# Side-chain replacements in a minibinder against a quinone oxidoreductase-like protein

The starting design was a 65-residue, three-helix minibinder modelled against a quinone oxidoreductase-like protein from Bacillales.

Target sequence (possibly one domain of the protein): MAGLTAWQALFTHGQLAKGEKVLIHAGAGGVGMFAIQFAKQAGAHVITTASERNHELLVSLGADQIIDYRTTRFEDVLSDVDVVFDTMGGDVQNNSFKVLKKYTGRIVSIVSNFDEELVKEYGVTAKNIWLEPDGQQLQEIADLLEQKKVRSVLDAEGKIVYLENIPDTANAFDKYKNI

Starting design: DRDSDRELLLYLVDILIQNYYPYPDEDRALIREVIRAGAEAIDNPSFSREDFRAIFRLMRRVIRR

Computed backbone of the complex, before any changes:
Amino acid sequence: MAGLTAWQALFTHGQLAKGEKVLIHAGAGGVGMFAIQFAKQAGAHVITTASERNHELLVSLGADQIIDYRTTRFEDVLSDVDVVFDTMGGDVQNNSFKVLKKYTGRIVSIVSNFDEELVKEYGVTAKNIWLEPDGQQLQEIADLLEQKKVRSVLDAEGKIVYLENIPDTANAFDKYKNI
Amino acid sequence: DRDSDRELLLYLVDILIQNYYPYPDEDRALIREVIRAGAEAIDNPSFSREDFRAIFRLMRRVIRR
Repeated sequence: MAGLTAWQALFTHGQLAKGEKVLIHAGAGGVGMFAIQFAKQAGAHVITTASERNHELLVSLGADQIIDYRTTRFEDVLSDVDVVFDTMGGDVQNNSFKVLKKYTGRIVSIVSNFDEELVKEYGVTAKNIWLEPDGQQLQEIADLLEQKKVRSVLDAEGKIVYLENIPDTANAFDKYKNI
Repeated sequence: DRDSDRELLLYLVDILIQNYYPYPDEDRALIREVIRAGAEAIDNPSFSREDFRAIFRLMRRVIRR
């Protein structure tokens, strides 16, 4: 679900375009790592928030700027952001308005609705979204992985997990073993 | 029901997308075929139980190495 969610947040809803600046919160998360790579493939300038220990990984995935949320308030050092992808909600979501371009900025959240007074004040487009199943988008993501233009989260983390060892996959195969 | 099978298929295709890289090239080609078939089925308004069973059989070949 992570890849499809990131795809829809950035492109379907955020309308991220080449040359634009995107802030992806929690870039080291499963959704965030896909979002960074998709944004870079689209030719965006990629900013993310993450802890220092993930810096090297996120640079390798295409992040142009990484802000350690433990030492730096992103709203104090960023401005004129075209798209914010919010995976955090709360104060992070509210403070993200301060960095968006007024009137043309877009913020997409997968966690909560927005403060309507902030939406009005900054004049931005704000969408709280749910994932929509989309086979064509899944095929586009699979093509990027096959072409080695994007790495899966497990690949990027250097983890080896075989399909039969994933509990939910094992349960599915047990349920349908006699098909 | 069809909606439950479709949801499970979406989940399994997503897992395949995230986890296929450690497999040999031969197995990755098979996994890619399963992803293509599953993605097409997800978008198919006539998706049936038999379509799901066919895809699930193909997927079982992936885990039998």

Binder helix 1 lay against the target's N-terminal Met1 and nonpolar residues including Pro133, Leu138 and Leu163. The tyrosine-rich loop after it reached target Leu145, Leu154 and Tyr162. Helix 2 followed the target helix from Gly135 to Glu146, while helix 3 covered target Phe173, Tyr176 and Ile179.

All structures and outcomes here are computed predictions, plausible but untested by experiment. Each round applied its replacements to the best design so far.

## 1. Leu10→Phe

Leu10→Phe in binder helix 1 left predicted binding essentially unchanged. Leucine had rested against target Met1 and Pro133, and the larger ring also reached Leu4, Leu131 and Leu138. Binder Tyr21 gained contact with target Leu145 as well. The added contacts brought no clear benefit, so the starting design was retained.

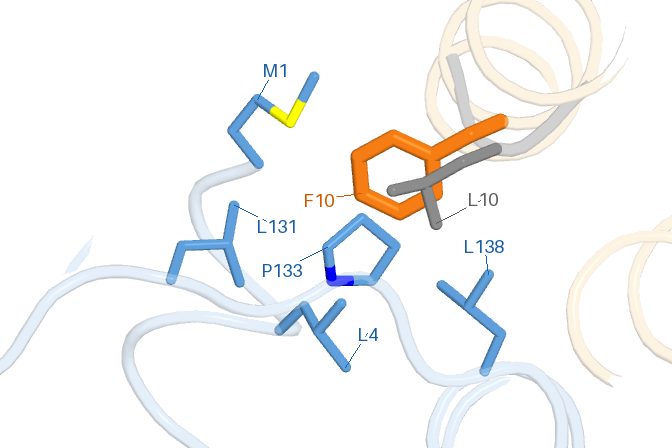
Leu10→Phe, with the old side chain in gray, the new one in orange, and target Met1, Leu4, Leu131, Pro133 and Leu138 in blue. Throughout, dashed lines are the polar contacts of just the one model drawn; the description keeps to bonds found in a majority of the models.

## 2. Ile42→Met

The predicted effect of Ile42→Met in binder helix 2 was negative. Isoleucine had sat against target Pro133, whereas methionine lay against Gly135 and Leu138, and binder Ile17 lost its own contact with that leucine. A compact, branched side chain may fit here better than a long, flexible one. Isoleucine stayed.

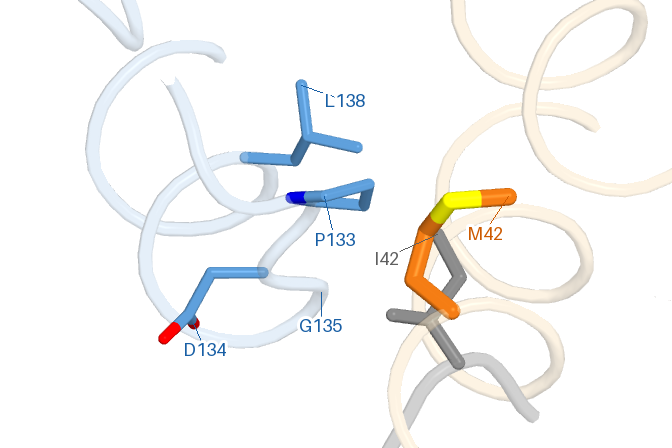
Ile42→Met beside target Pro133, Gly135 and Leu138.

## 3. Glu40→Gln

Glu40→Gln in binder helix 2 greatly reduced predicted binding and was dropped. The glutamate had only grazed target Gln139, and glutamine made no lasting contact. Elsewhere, binder Arg32 lost its salt bridge to target Asp143, and binder Ala39 lost contact with target Gln139. Removing the charge may have disturbed the seating of helix 2 indirectly.

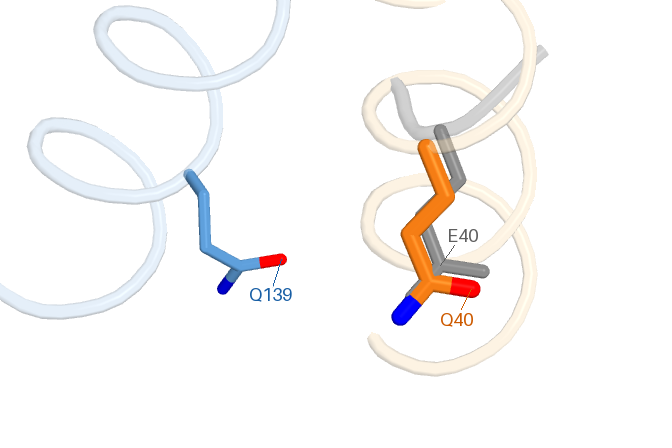
Glu40→Gln near target Gln139.

## 4. Tyr20→Asp

Tyr20→Asp in the binder loop was predicted to destabilize the complex severely. Tyrosine had lain against target Leu145 and hydrogen-bonded to the backbone of Leu145 and Glu146. With aspartate, the binder could not be placed reliably. A short, charged side chain probably could not reproduce the ring's reach or nonpolar surface, and tyrosine was kept.

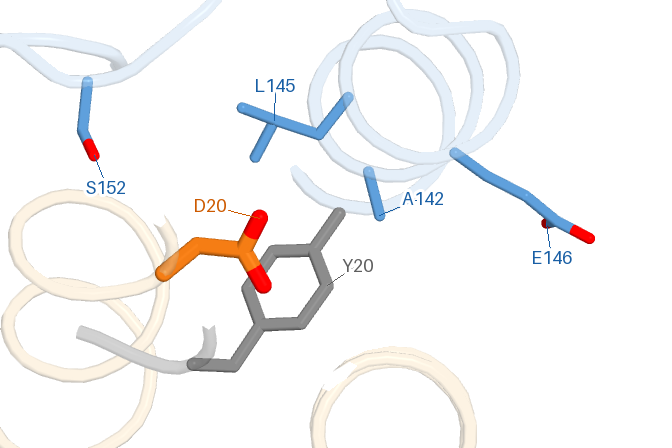
Tyr20→Asp with target Ala142, Leu145, Glu146 and Ser152.

## 5. Leu10→Tyr + Tyr11→Gln

Together, Leu10→Tyr + Tyr11→Gln in binder helix 1 reduced predicted binding, and neither was adopted. Tyr10 preserved the contacts with target Met1 and Pro133 and added Leu131. Gln11, however, only brushed target Met1, giving up the tyrosine's packing and hydrogen bond with target Asp168. That loss is a plausible cause, although neither replacement was tested alone.

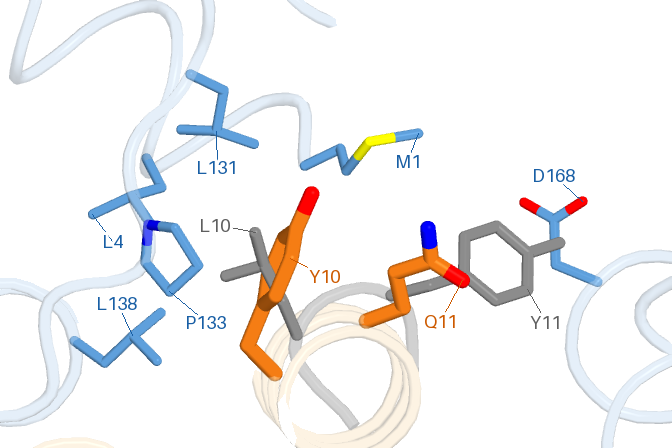
Leu10→Tyr + Tyr11→Gln with target Met1, Leu131, Pro133 and Asp168.

## 6. Arg32→Gln + Ala39→Arg

Arg32→Gln + Ala39→Arg in binder helix 2 had a strongly negative predicted effect. Arg32 had formed salt bridges with target Asp143 and Glu146, while Ala39 had fitted against target Gly135 and Gln139. No dependable arrangement emerged for the variant, which was discarded. Lost charge pairing, crowding at the alanine site, or both could have been responsible.

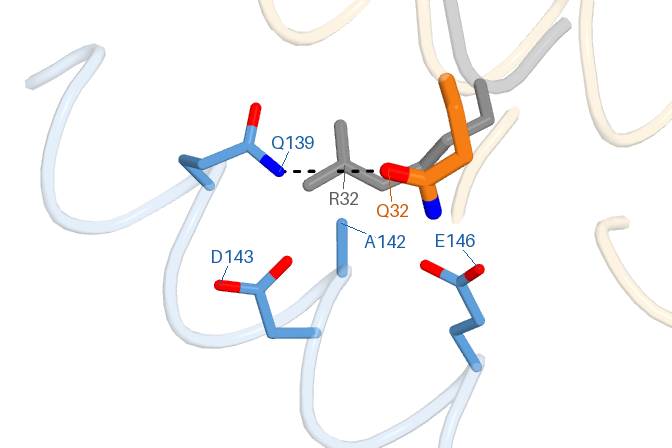
Arg32→Gln facing target Ala142, Asp143 and Glu146.

## 7. Leu16→Tyr + Ile35→Leu

Predicted binding fell sharply with Leu16→Tyr + Ile35→Leu, and the pair was set aside. Leu16 in binder helix 1 had met target Leu163, and Ile35 in helix 2 had lightly touched target Ala142. The new complex was too uncertain to interpret. Tyrosine may have been too bulky or polar for its site, but the altered branching at position 35 could also have mattered.

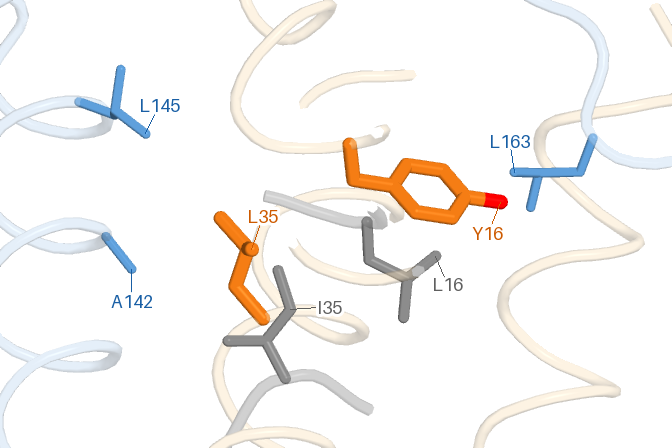
Leu16→Tyr + Ile35→Leu with target Ala142, Leu145 and Leu163.

## 8. Asn19→Leu + Asp43→His

Asn19→Leu + Asp43→His was predicted to destabilize the complex greatly and was not kept. Asn19 in binder helix 1 had made marginal contact with target Leu154 and Val161. Asp43 in helix 2 had hydrogen-bonded to the backbone of target Gly135 and Gln136, despite the like charge of nearby target Asp134. Aspartate suits the exposed backbone NH groups at the start of a helix, so its removal may have been costly. With paired replacements and no reliable placement of the binder, the cause remained open.

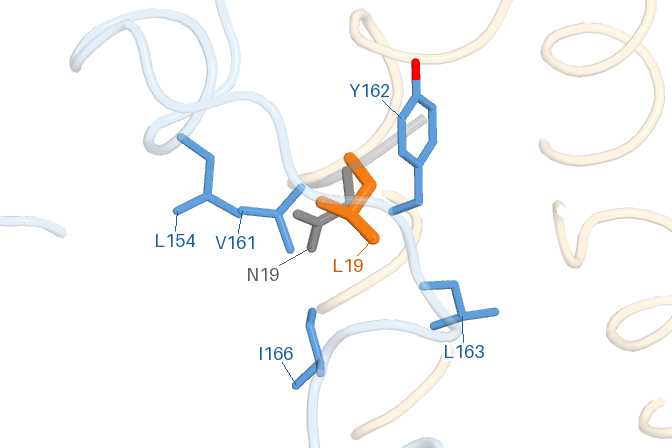
Asn19→Leu among target Leu154, Val161, Leu163 and Ile166.

## 9. Leu8→Thr

Leu8→Thr in binder helix 1 improved predicted binding and was carried forward. Leucine had pressed against target Ala172, which the smaller, more polar threonine scarcely reached. Binder Tyr21 gained a hydrogen bond to the backbone of target Glu146, while binder Arg57 lost its packing against target Ile179. These contacts did not clearly explain the gain.

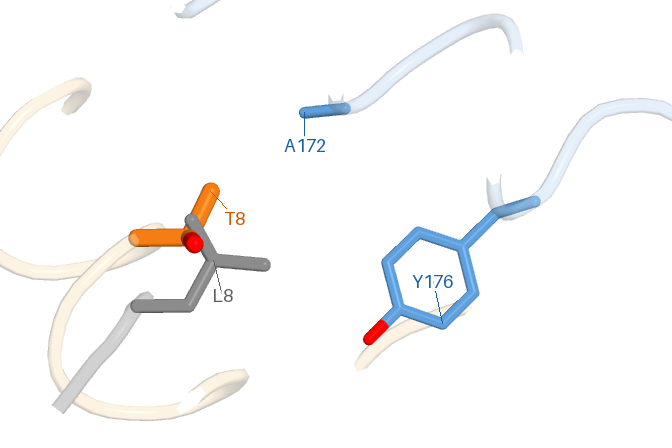
Leu8→Thr near target Ala172 and Tyr176.

## 10. Ile42→Lys

For Ile42→Lys in binder helix 2, the predicted effect was strongly negative. In the best design so far, isoleucine covered target Pro133 and Gly135, whereas the lysine variant had no trustworthy bound structure. Together with the methionine result, this suggested that the site disfavors long, flexible side chains, especially a charged one. Isoleucine again stayed.

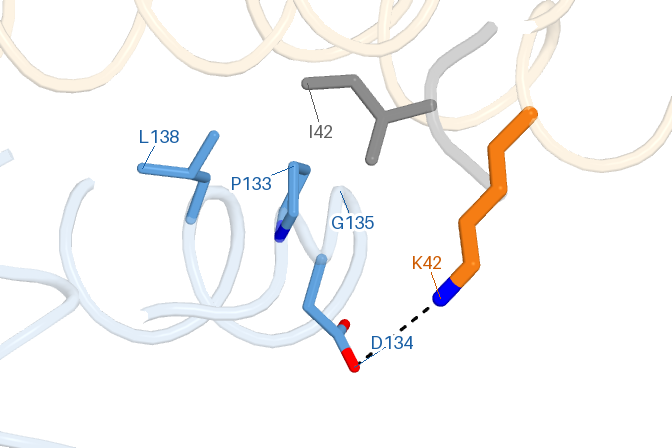
Ile42→Lys beside target Pro133, Asp134 and Gly135.

## 11. Asp5→Leu

Asp5→Leu in binder helix 1 was predicted to stabilize the complex and joined Thr8 in the best design so far. Aspartate had made a salt bridge with target Lys175 and a hydrogen bond with target Tyr176. Leucine exchanged these for packing against the same tyrosine. Binder Asn19 also settled against target Leu163 and Ile166, losing a hydrogen bond to the backbone of Val161. Polar pairings must compete with water, so covering the aromatic residue may have been worth more.

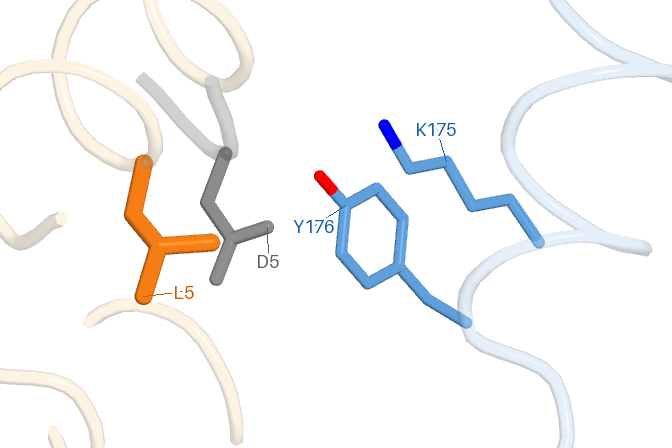
Asp5→Leu next to target Lys175 and Tyr176.

## 12. Asp14→Ser

Predicted binding was much reduced by Asp14→Ser in binder helix 1, so aspartate remained. Both side chains hydrogen-bonded to the backbone of target Met1, and serine also packed against that residue, leaving the loss unexplained by contacts. One possibility is that a negative charge is favorable near the amino terminus of the modelled target chain.

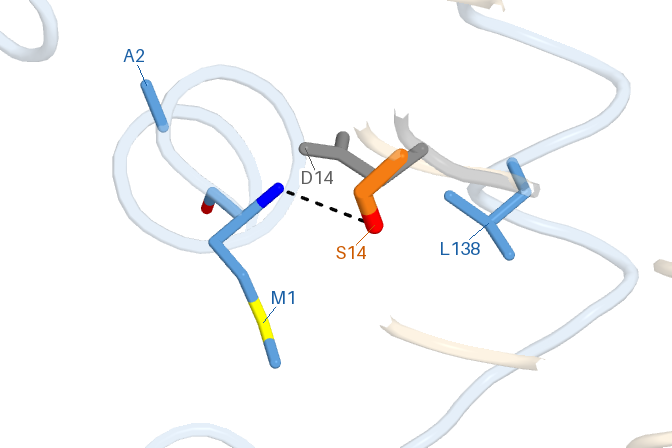
Asp14→Ser with target Met1, Ala2 and Leu138.

## 13. Leu10→Val + Gln18→Glu

Leu10→Val + Gln18→Glu in binder helix 1 had a positive predicted effect, and both were carried forward. Valine still touched target Met1 and Pro133 but no longer Leu138, which binder Val13 now contacted. Glu18 preserved the packing against target Phe34 and the hydrogen bond from its own backbone to target Ser152. It added a hydrogen bond to the backbone of target Gly3, near the start of a helix, where a carboxylate is often favorable. The round did not separate the two contributions.

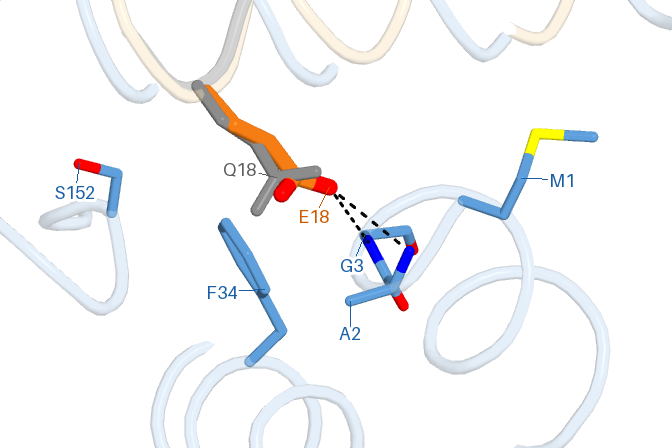
Gln18→Glu with target Gly3, Phe34 and Ser152.

## 14. Phe56→Tyr + Met59→Tyr

Phe56→Tyr + Met59→Tyr in binder helix 3 greatly reduced predicted binding. Phe56 had nestled among target Ala172, Phe173, Tyr176 and Ile179, but Tyr56 retained only Phe173. Position 59 went from skimming target Phe173 to lying against Leu163. The binder shifted, and its Tyr11 and Ile15 lost contact with target Asp168. The added bulk and hydroxyl groups may have been incompatible with the earlier seating, and neither replacement was kept.

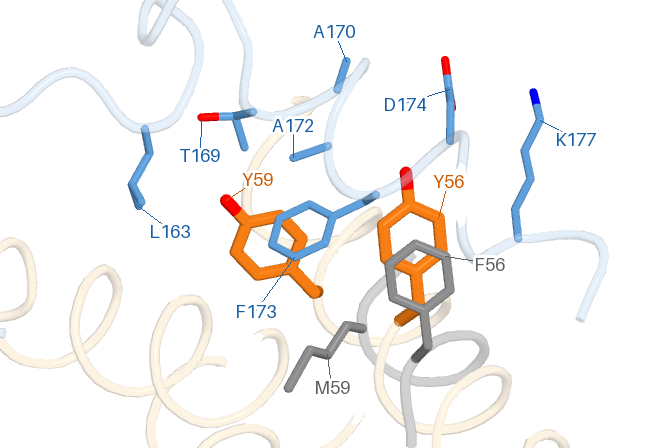
Phe56→Tyr + Met59→Tyr with target Leu163, Ala172 and Phe173.

## 15. Glu18→Ser

Glu18→Ser in binder helix 1 was predicted to destabilize the complex substantially. The hydrogen bond from the binder backbone to target Ser152 survived, but the contact with target Phe34 and the hydrogen bond to target Gly3 disappeared. Serine was probably too short to reach them, and it lacked the charge. Glutamate was retained.

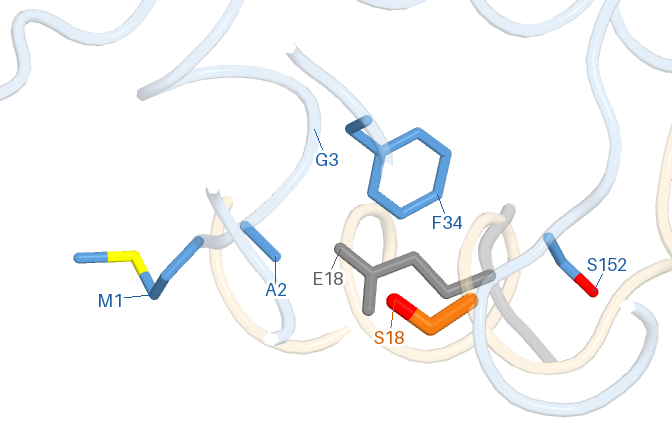
Glu18→Ser near target Gly3, Phe34 and Ser152.

## 16. Tyr23→Phe + Phe56→Tyr

The predicted effect of Tyr23→Phe + Phe56→Tyr was negative, and the pair was dropped. In the binder loop, Tyr23 had hydrogen-bonded to target Glu164 and the backbone of Leu163. Phenylalanine, lacking the hydroxyl, moved to target Leu154 and Ile160. In helix 3, Tyr56 gained hydrogen bonds to the backbone of target Phe173 and Lys177 but left Ala172 and Ile179. The binder shifted, separating its Tyr11 from target Asp168. Both Tyr56 variants moved, which suggested a role for that replacement without isolating it.

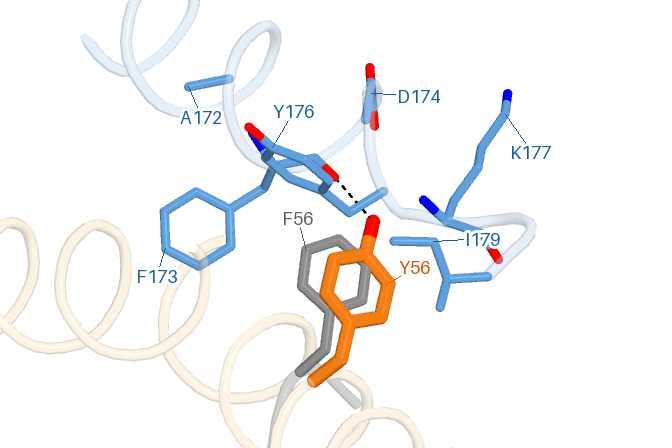
Phe56→Tyr among target Ala172, Phe173, Tyr176, Lys177 and Ile179.

## The final design

The best design overall came from round 13 and carried Asp5→Leu + Leu8→Thr + Leu10→Val + Gln18→Glu, all in helix 1. Its predicted binding was greatly improved over the start, and its interface was modelled with confidence.

Final design: DRDSLRETLVYLVDILIENYYPYPDEDRALIREVIRAGAEAIDNPSFSREDFRAIFRLMRRVIRR

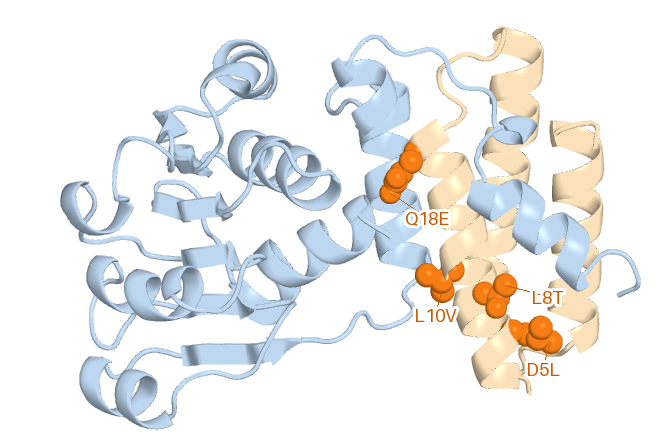
The whole final complex, with the target in pale blue, the binder in pale orange and the side chains that differ from the start as orange spheres.

## What this target wants from a binder

On binder helix 1, the predictions favored acidic Asp14 and Glu18 facing the target's N-terminal backbone, nonpolar Leu5 against target Tyr176, and threonine over leucine at position 8. Extra bulk at position 10 offered no advantage, and valine was sufficient alongside Glu18. On helix 2, they favored branched, nonpolar Ile42 against target Pro133, and Glu40 despite its minimal contact. In the loop, Tyr20 was strongly preferred to aspartate, although it was not among the final design's main contacts.

Paired replacements gave less direct support for keeping binder Arg32 opposite target Asp143 and Glu146, small Ala39 and acidic Asp43 near target Gly135, and Leu16 against target Leu163. The same held for the binder's hydrogen-bonding Tyr11 and Tyr23, and for Phe56 in the nonpolar patch around target Phe173.

The predictions argued against serine at binder position 14 or 18, long flexible side chains at 42 and, more tentatively, new tyrosines on the contact face of helix 3.